User: The target is a Rap1a immunity protein domain-containing protein from Paracoccaceae.

Target sequence: MKIRFLAPAALALGLSATLPAHADLVIQGRAAQALQCSALLYMVSDELYSAGYISKGDLDWAQSAAVVMLDHVPGTDEQKAQAMVQRFQKIFATRSLPDLMKEFDKTAPWCKKNFL

Starting nanobody, numbered sequentially: EVQLVESGGGVVQPGGSLRLSCAASGFTISDNIMYWYRQAAGIERELIASIVPSGKTIYVKSVKGRFTISRDNSENTMYLQMNSLRAEDTGLYYCAKEKGDGYSFLSLFDQDYLYWGQGTLVTVSS

Co-folded model of the target and the binder:
Amino acid sequence: MKIRFLAPAALALGLSATLPAHADLVIQGRAAQALQCSALLYMVSDELYSAGYISKGDLDWAQSAAVVMLDHVPGTDEQKAQAMVQRFQKIFATRSLPDLMKEFDKTAPWCKKNFL
Amino acid sequence: EVQLVESGGGVVQPGGSLRLSCAASGFTISDNIMYWYRQAAGIERELIASIVPSGKTIYVKSVKGRFTISRDNSENTMYLQMNSLRAEDTGLYYCAKEKGDGYSFLSLFDQDYLYWGQGTLVTVSS
Repeated sequence: MKIRFLAPAALALGLSATLPAHADLVIQGRAAQALQCSALLYMVSDELYSAGYISKGDLDWAQSAAVVMLDHVPGTDEQKAQAMVQRFQKIFATRSLPDLMKEFDKTAPWCKKNFL
Repeated sequence: EVQLVESGGGVVQPGGSLRLSCAASGFTISDNIMYWYRQAAGIERELIASIVPSGKTIYVKSVKGRFTISRDNSENTMYLQMNSLRAEDTGLYYCAKEKGDGYSFLSLFDQDYLYWGQGTLVTVSS
């Protein structure tokens, strides 16, 4: 009667309890964070270009950077593209453009550091 | 202090090749997003290429397939290999460094949020 007393219960309560609530880190993990970062960068840069605030070159860079972030997402290129479309649809259904811009502006430094 | 020094510019014929260098000091290039910009006479600097901390490279459409950005982390130096040069590639070439974390997303598109070198001139002429 000795093996089961060493259960590592303390390790089961890892870092998830202390992480930002909006990140969905506990539920979706790092791949989901990379997907969210990629989708926000893509959508925000597309809106800025359409509104005339950034150049075509800036848009090309931003969209390529968003694809680089998807290297952290598992799956084939087709599966990643489908995940992006589903993420776009979810974001469009739940956020106004001003709220999207504020969310991205707050998270962009973290996205760059972690996925570029 | 942050310093960036470009070199390797010169005069080449159309279709020729040239290799630019950007020697960095005061920071580690592999920890930063590094950029190449160019500026033709009378227009604003334009972004052409970047290398991110992971080592992935990003190019704008006008240079993709012709230019290759790379870095040597042991020399703290970034390079731009330019092949199949055209007259429209003529201009002053700058390397640039992001000013760091904590800036808004718009700082990626705001040239005031970059450190700049002094530039090296590339002339493509017949």

All structures and binding outcomes here are predictions, not measurements.

The first mutant makes Y35->W in CDR1 and S104->G in CDR3. Y35 rests on target W61, and S104 grazes target D105. What happens?

Advisor: The calculation favors it, and it becomes the baseline for further changes. W35 still meets W61, G104 forms a backbone hydrogen bond to target K112, and binder F105 trades target L48 and D105 for W61 and K112. Glycine may let the loop resettle, though either change could be responsible.

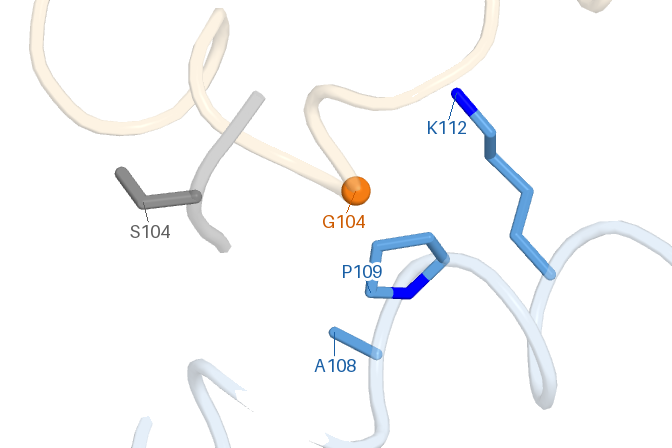
S104->G near target A108, P109 and K112 (blue), with the old binder overlaid on the new pose, the old residue gray and the new orange. The close-ups each come from a single predicted structure, whose polar contacts are dashed; a bond that most other predictions lack is treated as absent in the text.

User: What about S50->W in CDR2 with E98->D in CDR3? S50 hydrogen-bonds to target W61, and E98 forms a salt bridge with target K112.

Advisor: This pair is computed to be strongly unfavorable. The bridge survives and W50 touches target W61, S64 and A65, but the binder shifts and its S54 loses its hydrogen bonds to target L116. Tryptophan probably crowds the site.

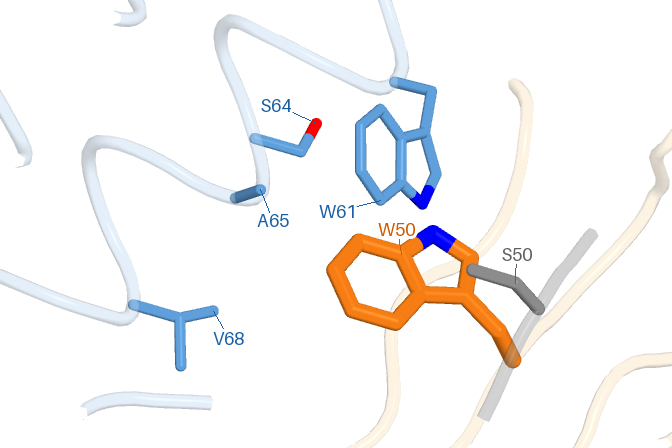
S50->W beside target W61, S64, A65 and V68.

User: And S50->F with D101->E? Besides S50's bond to target W61, this involves a CDR3 aspartate that brushes target K112.

Advisor: It is heavily disfavored by the calculation. No reliable binding arrangement emerges, possibly because position 50 again lacks room for a ring.

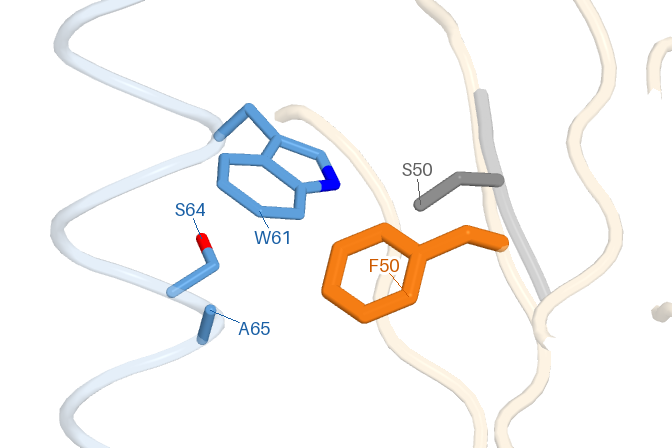
S50->F with target W61, S64 and A65.

User: How do G102->D and Y103->L fare? Both CDR3 residues only skim target P109.

Advisor: They are computed to be favorable and join the baseline. D102 still skims P109, L103 has no stable partner, and framework V60 picks up target G57. These contacts do not clearly explain the gain.

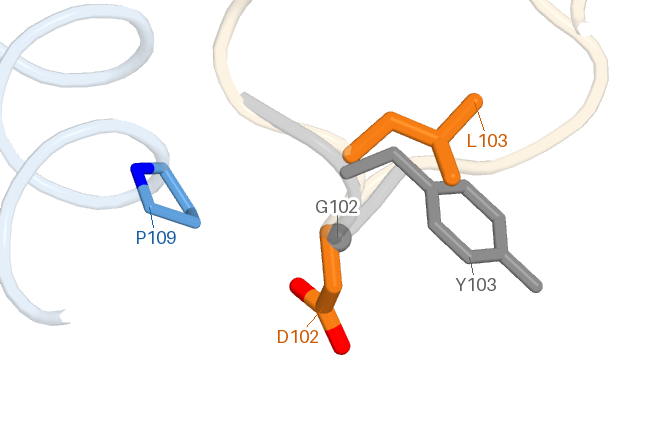
G102->D and Y103->L near target P109.

User: Suppose W35->Y accompanies S54->T. W35 lies against target W61, while CDR2's S54 hydrogen-bonds to target L116 through backbone and side chain.

Advisor: The calculation disfavors that. Y35 keeps W61, but T54 merely touches L116, and binder G104 loses its bond to target K112. Threonine's branching may disturb the hydrogen bonding, although the reversion could also contribute.

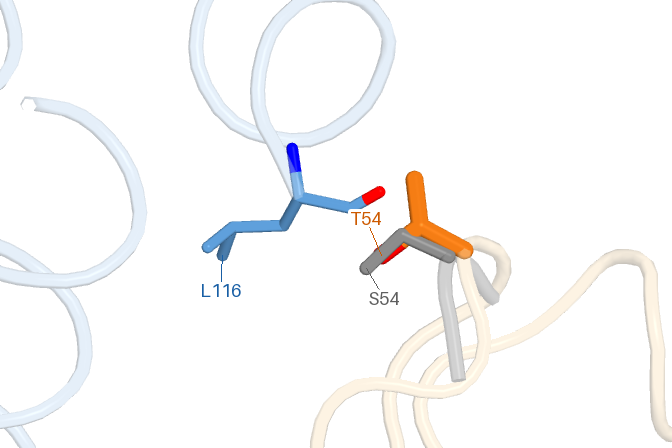
S54->T beside target L116.

User: What of S54->G and E98->R, replacing residues that bond to target L116 and K112, respectively?

Advisor: The computed result is about neutral, so the baseline stays. The binder shifts, G54 keeps the backbone bond, and R98 finds no lasting partner. The serine hydroxyl and salt bridge seem dispensable, unless new contacts with target P109 and K112 compensate.

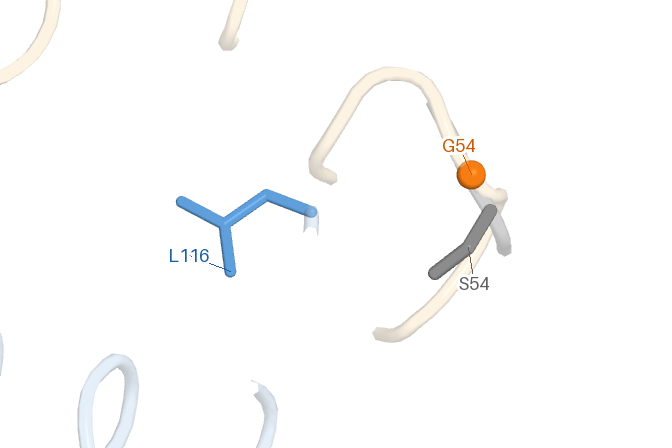
S54->G beside target L116.

User: Consider V52->R with S54->I. In CDR2, V52 leans on target L116, which is also S54's hydrogen-bond partner.

Advisor: These are computed to be very unfavorable. R52 touches L116 and bonds to its backbone, but I54 makes no consistent contact. Arginine's new bond apparently cannot replace what the small serine supplies.

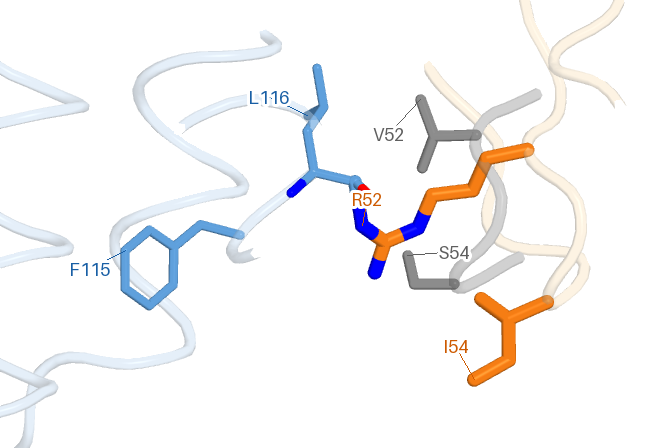
V52->R and S54->I near target F115 and L116.

User: How about E98->D with F105->W? E98 pairs with target K112, while CDR3's F105 nestles among target L41, W61, M69, F104, A108, K112 and L116.

Advisor: The calculation finds little difference, and the baseline stands. W105 keeps those neighbors and adds a backbone bond to target D105, while D98 loses the salt bridge. The pocket appears to accept either aromatic, though the effects might cancel.

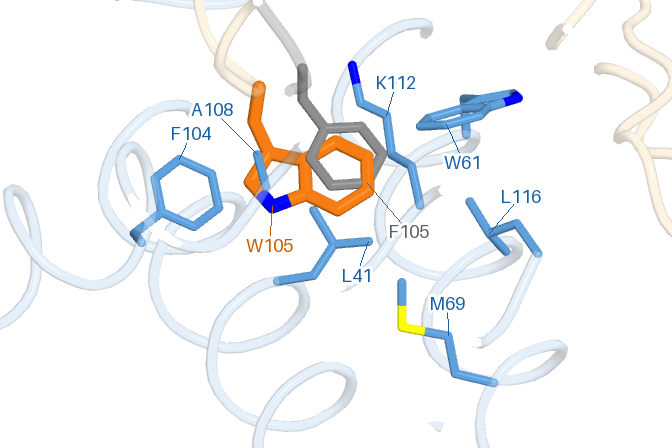
F105->W among target L41, W61, M69, F104, A108, K112 and L116.

User: What follows from S50->G and I58->A? S50 bonds to target W61, and CDR2's I58 covers target W61, S64, A65 and V68.

Advisor: The mutant is sharply disfavored by the calculation, with no dependable complex predicted. Trimming both side chains probably removes too much polar and hydrophobic contact with this helix.

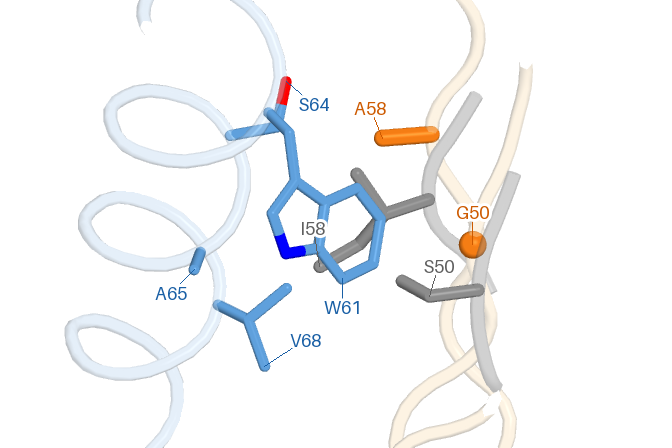
I58->A and S50->G with target W61, S64, A65 and V68.

User: And I58->F with L108->Y? I58 sits on that helix, while CDR3's L108 touches target D58 and W61.

Advisor: It is computed to be unfavorable. The binder moves, and F58 meets target D60, W61 and S64 but leaves A65 and V68. Y108 reaches target L41 and F104 and bonds to the backbone of target A108 and K112. Binder F105 loses L41, suggesting the rings compete for one pocket.

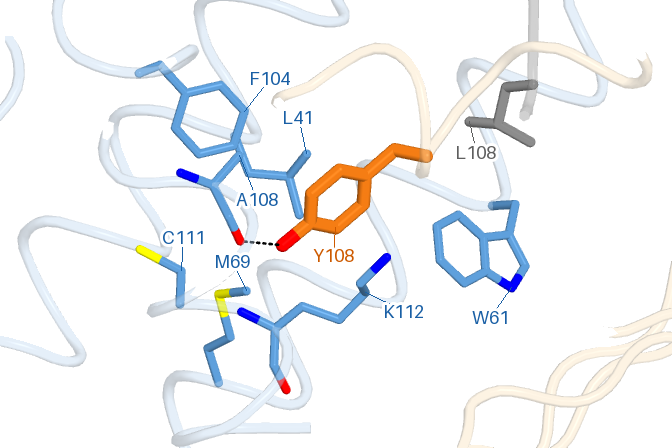
L108->Y near target L41, W61, F104, A108 and K112, with the old binder overlaid on the new pose.

User: What if S50->I, I58->K and L108->Y come together? All the original residues contact target W61.

Advisor: The calculation strongly disfavors them and cannot place the binder with confidence. Bulk at 50 and charge on a largely nonpolar patch are plausible causes, but neither is isolated.

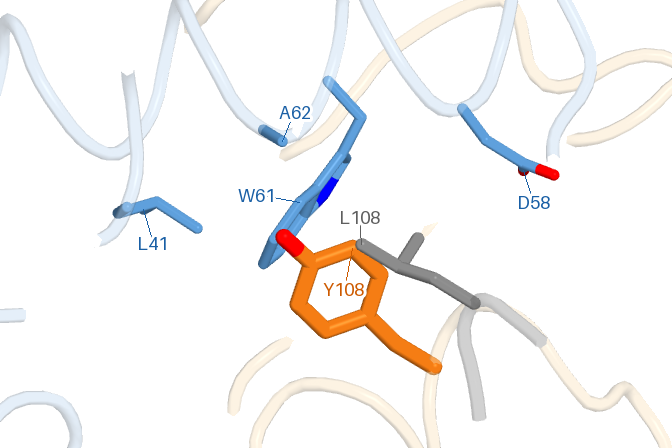
L108->Y with target L41, D58, W61 and A62.

User: Take S50->W with S54->L, replacing the serines bonded to target W61 and L116.

Advisor: That is computed to be highly unfavorable. W50 touches target W61 and A65 without the hydrogen bond, and binder I58 loses A65. L54 retains the backbone bond to L116, so crowding at 50 seems the likelier problem.

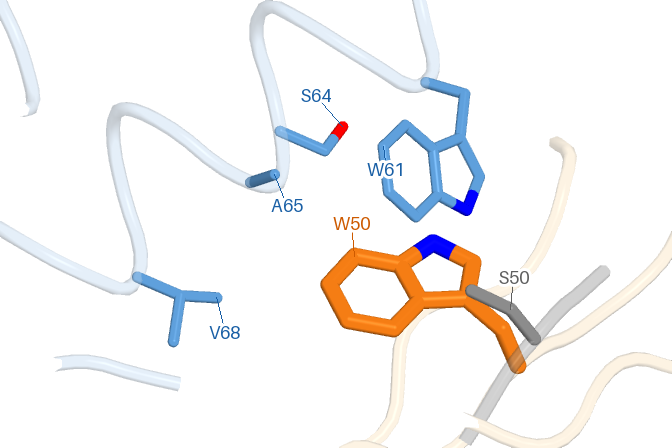
S50->W against target W61, S64, A65 and V68.

User: How do L108->V and F109->I compare? In CDR3, L108 contacts target D58 and W61, and F109 contacts target L48 and I54.

Advisor: They are greatly disfavored by the calculation. V108 keeps only W61, I109 trades L48 for D58, and binder G104's bond to target K112 disappears. These shorter, beta-branched side chains may lack reach or distort the loop.

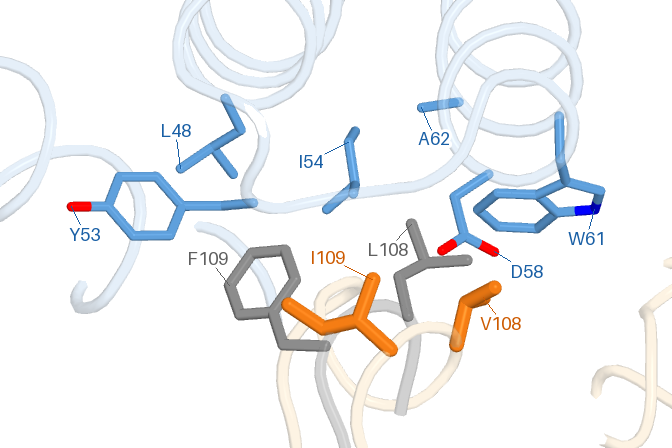
L108->V and F109->I near target L48, I54, D58 and W61.

User: What about F109->L, D112->E and Y113->L? F109 rests on target L48 and I54; the other two CDR3 residues have no persistent contact.

Advisor: This mutant is favored by the calculation and becomes the baseline. L109 keeps both partners and adds target Y53. Leucine may fit this hydrophobic patch better, though the other changes could act indirectly.

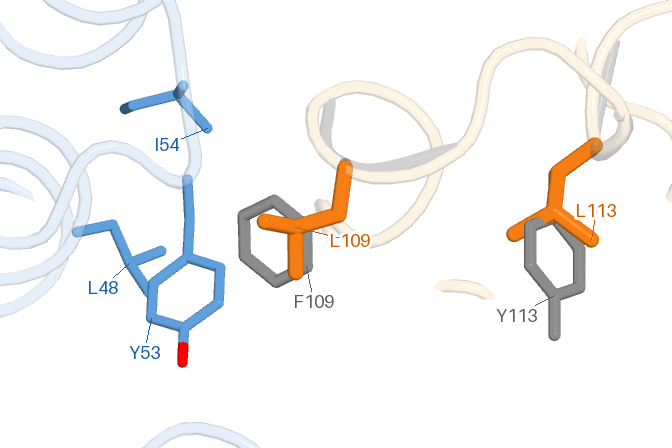
F109->L and Y113->L with target L48, Y53 and I54.

User: And V52->M with I58->N? V52 touches target L116, and I58 now covers target W61, A65 and V68.

Advisor: The computed outcome is very unfavorable, with no trustworthy pose. Polar asparagine probably suits that nonpolar surface poorly, although methionine may share the blame.

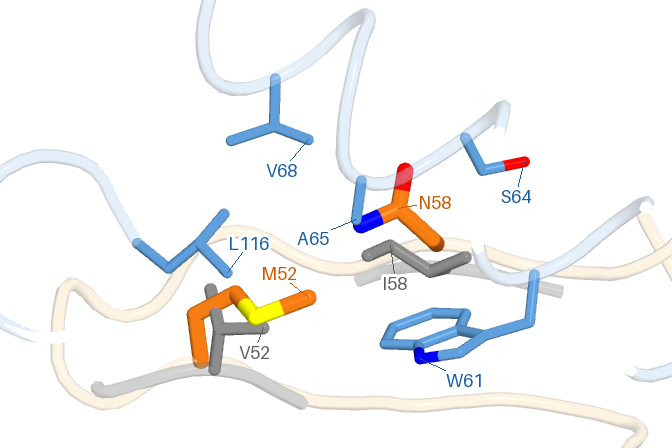
I58->N and V52->M with target W61, A65, V68 and L116.

User: What do S50->F and L109->V do? S50 bonds to target W61, while L109 meets target L48, Y53 and I54.

Advisor: The calculation heavily disfavors them. The binder's placement is uncertain, as with the earlier F50 mutant, so valine's own effect cannot be read.

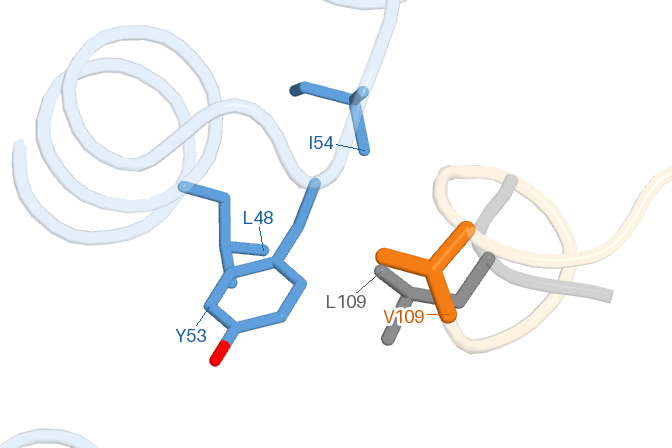
L109->V near target L48, Y53 and I54.

User: Suppose I33->T joins F105->M. CDR1's I33 touches target W61 and K112, and F105 fills the pocket beside them.

Advisor: Together they are computed to be strongly unfavorable. T33 loses regular contact, M105 misses target M69 and A108, and the backbone bonds from binder S54 and G104 vanish. Reduced hydrophobic packing may loosen both loops.

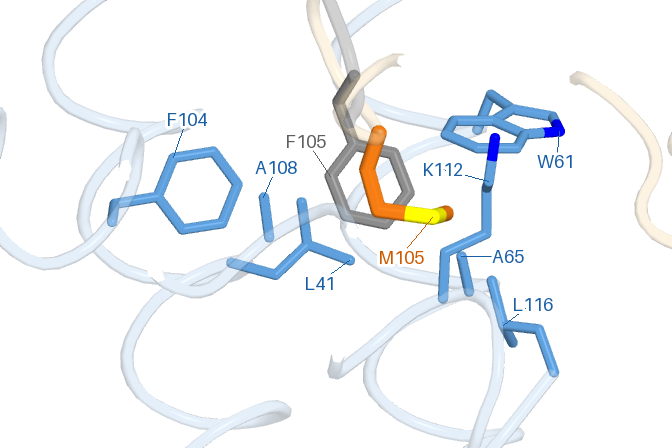
F105->M among target L41, W61, F104, A108, K112 and L116.

User: How about P53->F, G104->L and F105->Q? CDR2's P53 grazes target L116, G104 bonds to target K112, and F105 occupies the pocket.

Advisor: This combination is severely disfavored by the calculation. The binder repositions and F53 gains target K112, K113 and a backbone bond to L116, but L104 and Q105 disengage. The new contacts apparently cannot make up for losing the ring and G104's bond.

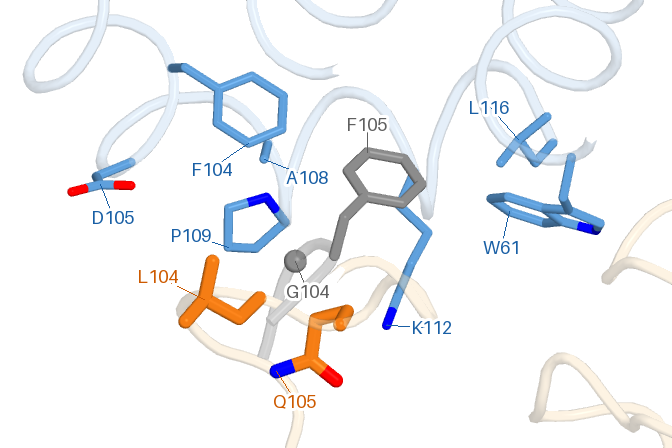
F105->Q and G104->L near target W61, F104, A108 and K112.

User: Which design comes out best overall?

Advisor: The one carrying Y35->W, G102->D, Y103->L, S104->G, F109->L, D112->E and Y113->L. The calculation strongly favors it over the start and predicts its interface confidently.

Its sequence: EVQLVESGGGVVQPGGSLRLSCAASGFTISDNIMWWYRQAAGIERELIASIVPSGKTIYVKSVKGRFTISRDNSENTMYLQMNSLRAEDTGLYYCAKEKGDDLGFLSLLDQELLYWGQGTLVTVSS

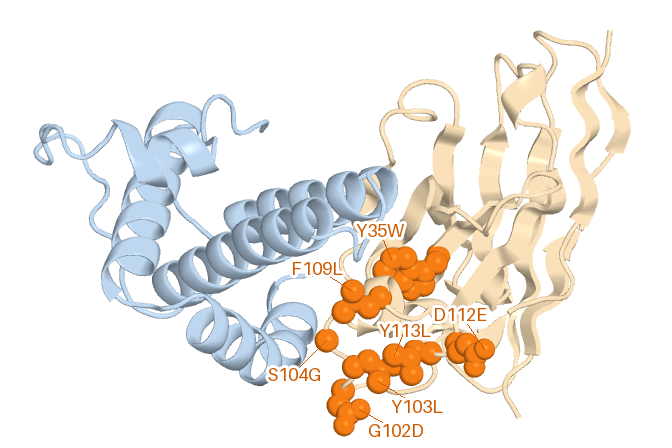
The whole complex, with the target pale blue, the binder pale orange and side chains differing from the start as orange spheres.

User: What does this target want from a binder?

Advisor: The predictions favor surrounding target W61 with hydrophobic binder residues I33, W35, L47, I58, F105 and L108, plus a small, hydrogen-bonding serine at 50. They prefer an aromatic at binder 105, with phenylalanine and tryptophan looking comparable, and support leucine at 109 against target L48, Y53 and I54. Small residues at binder 54 and 104 appear to suit backbone bonds to target L116 and K112, while the salt bridge from binder E98 looks less important.

They argue against bulk at binder 50 or 54, replacing I58 with tiny, polar or aromatic residues, removing the ring at 105, and beta-branching at 108 and 109. Every mutant combines changes, so these preferences remain inferences.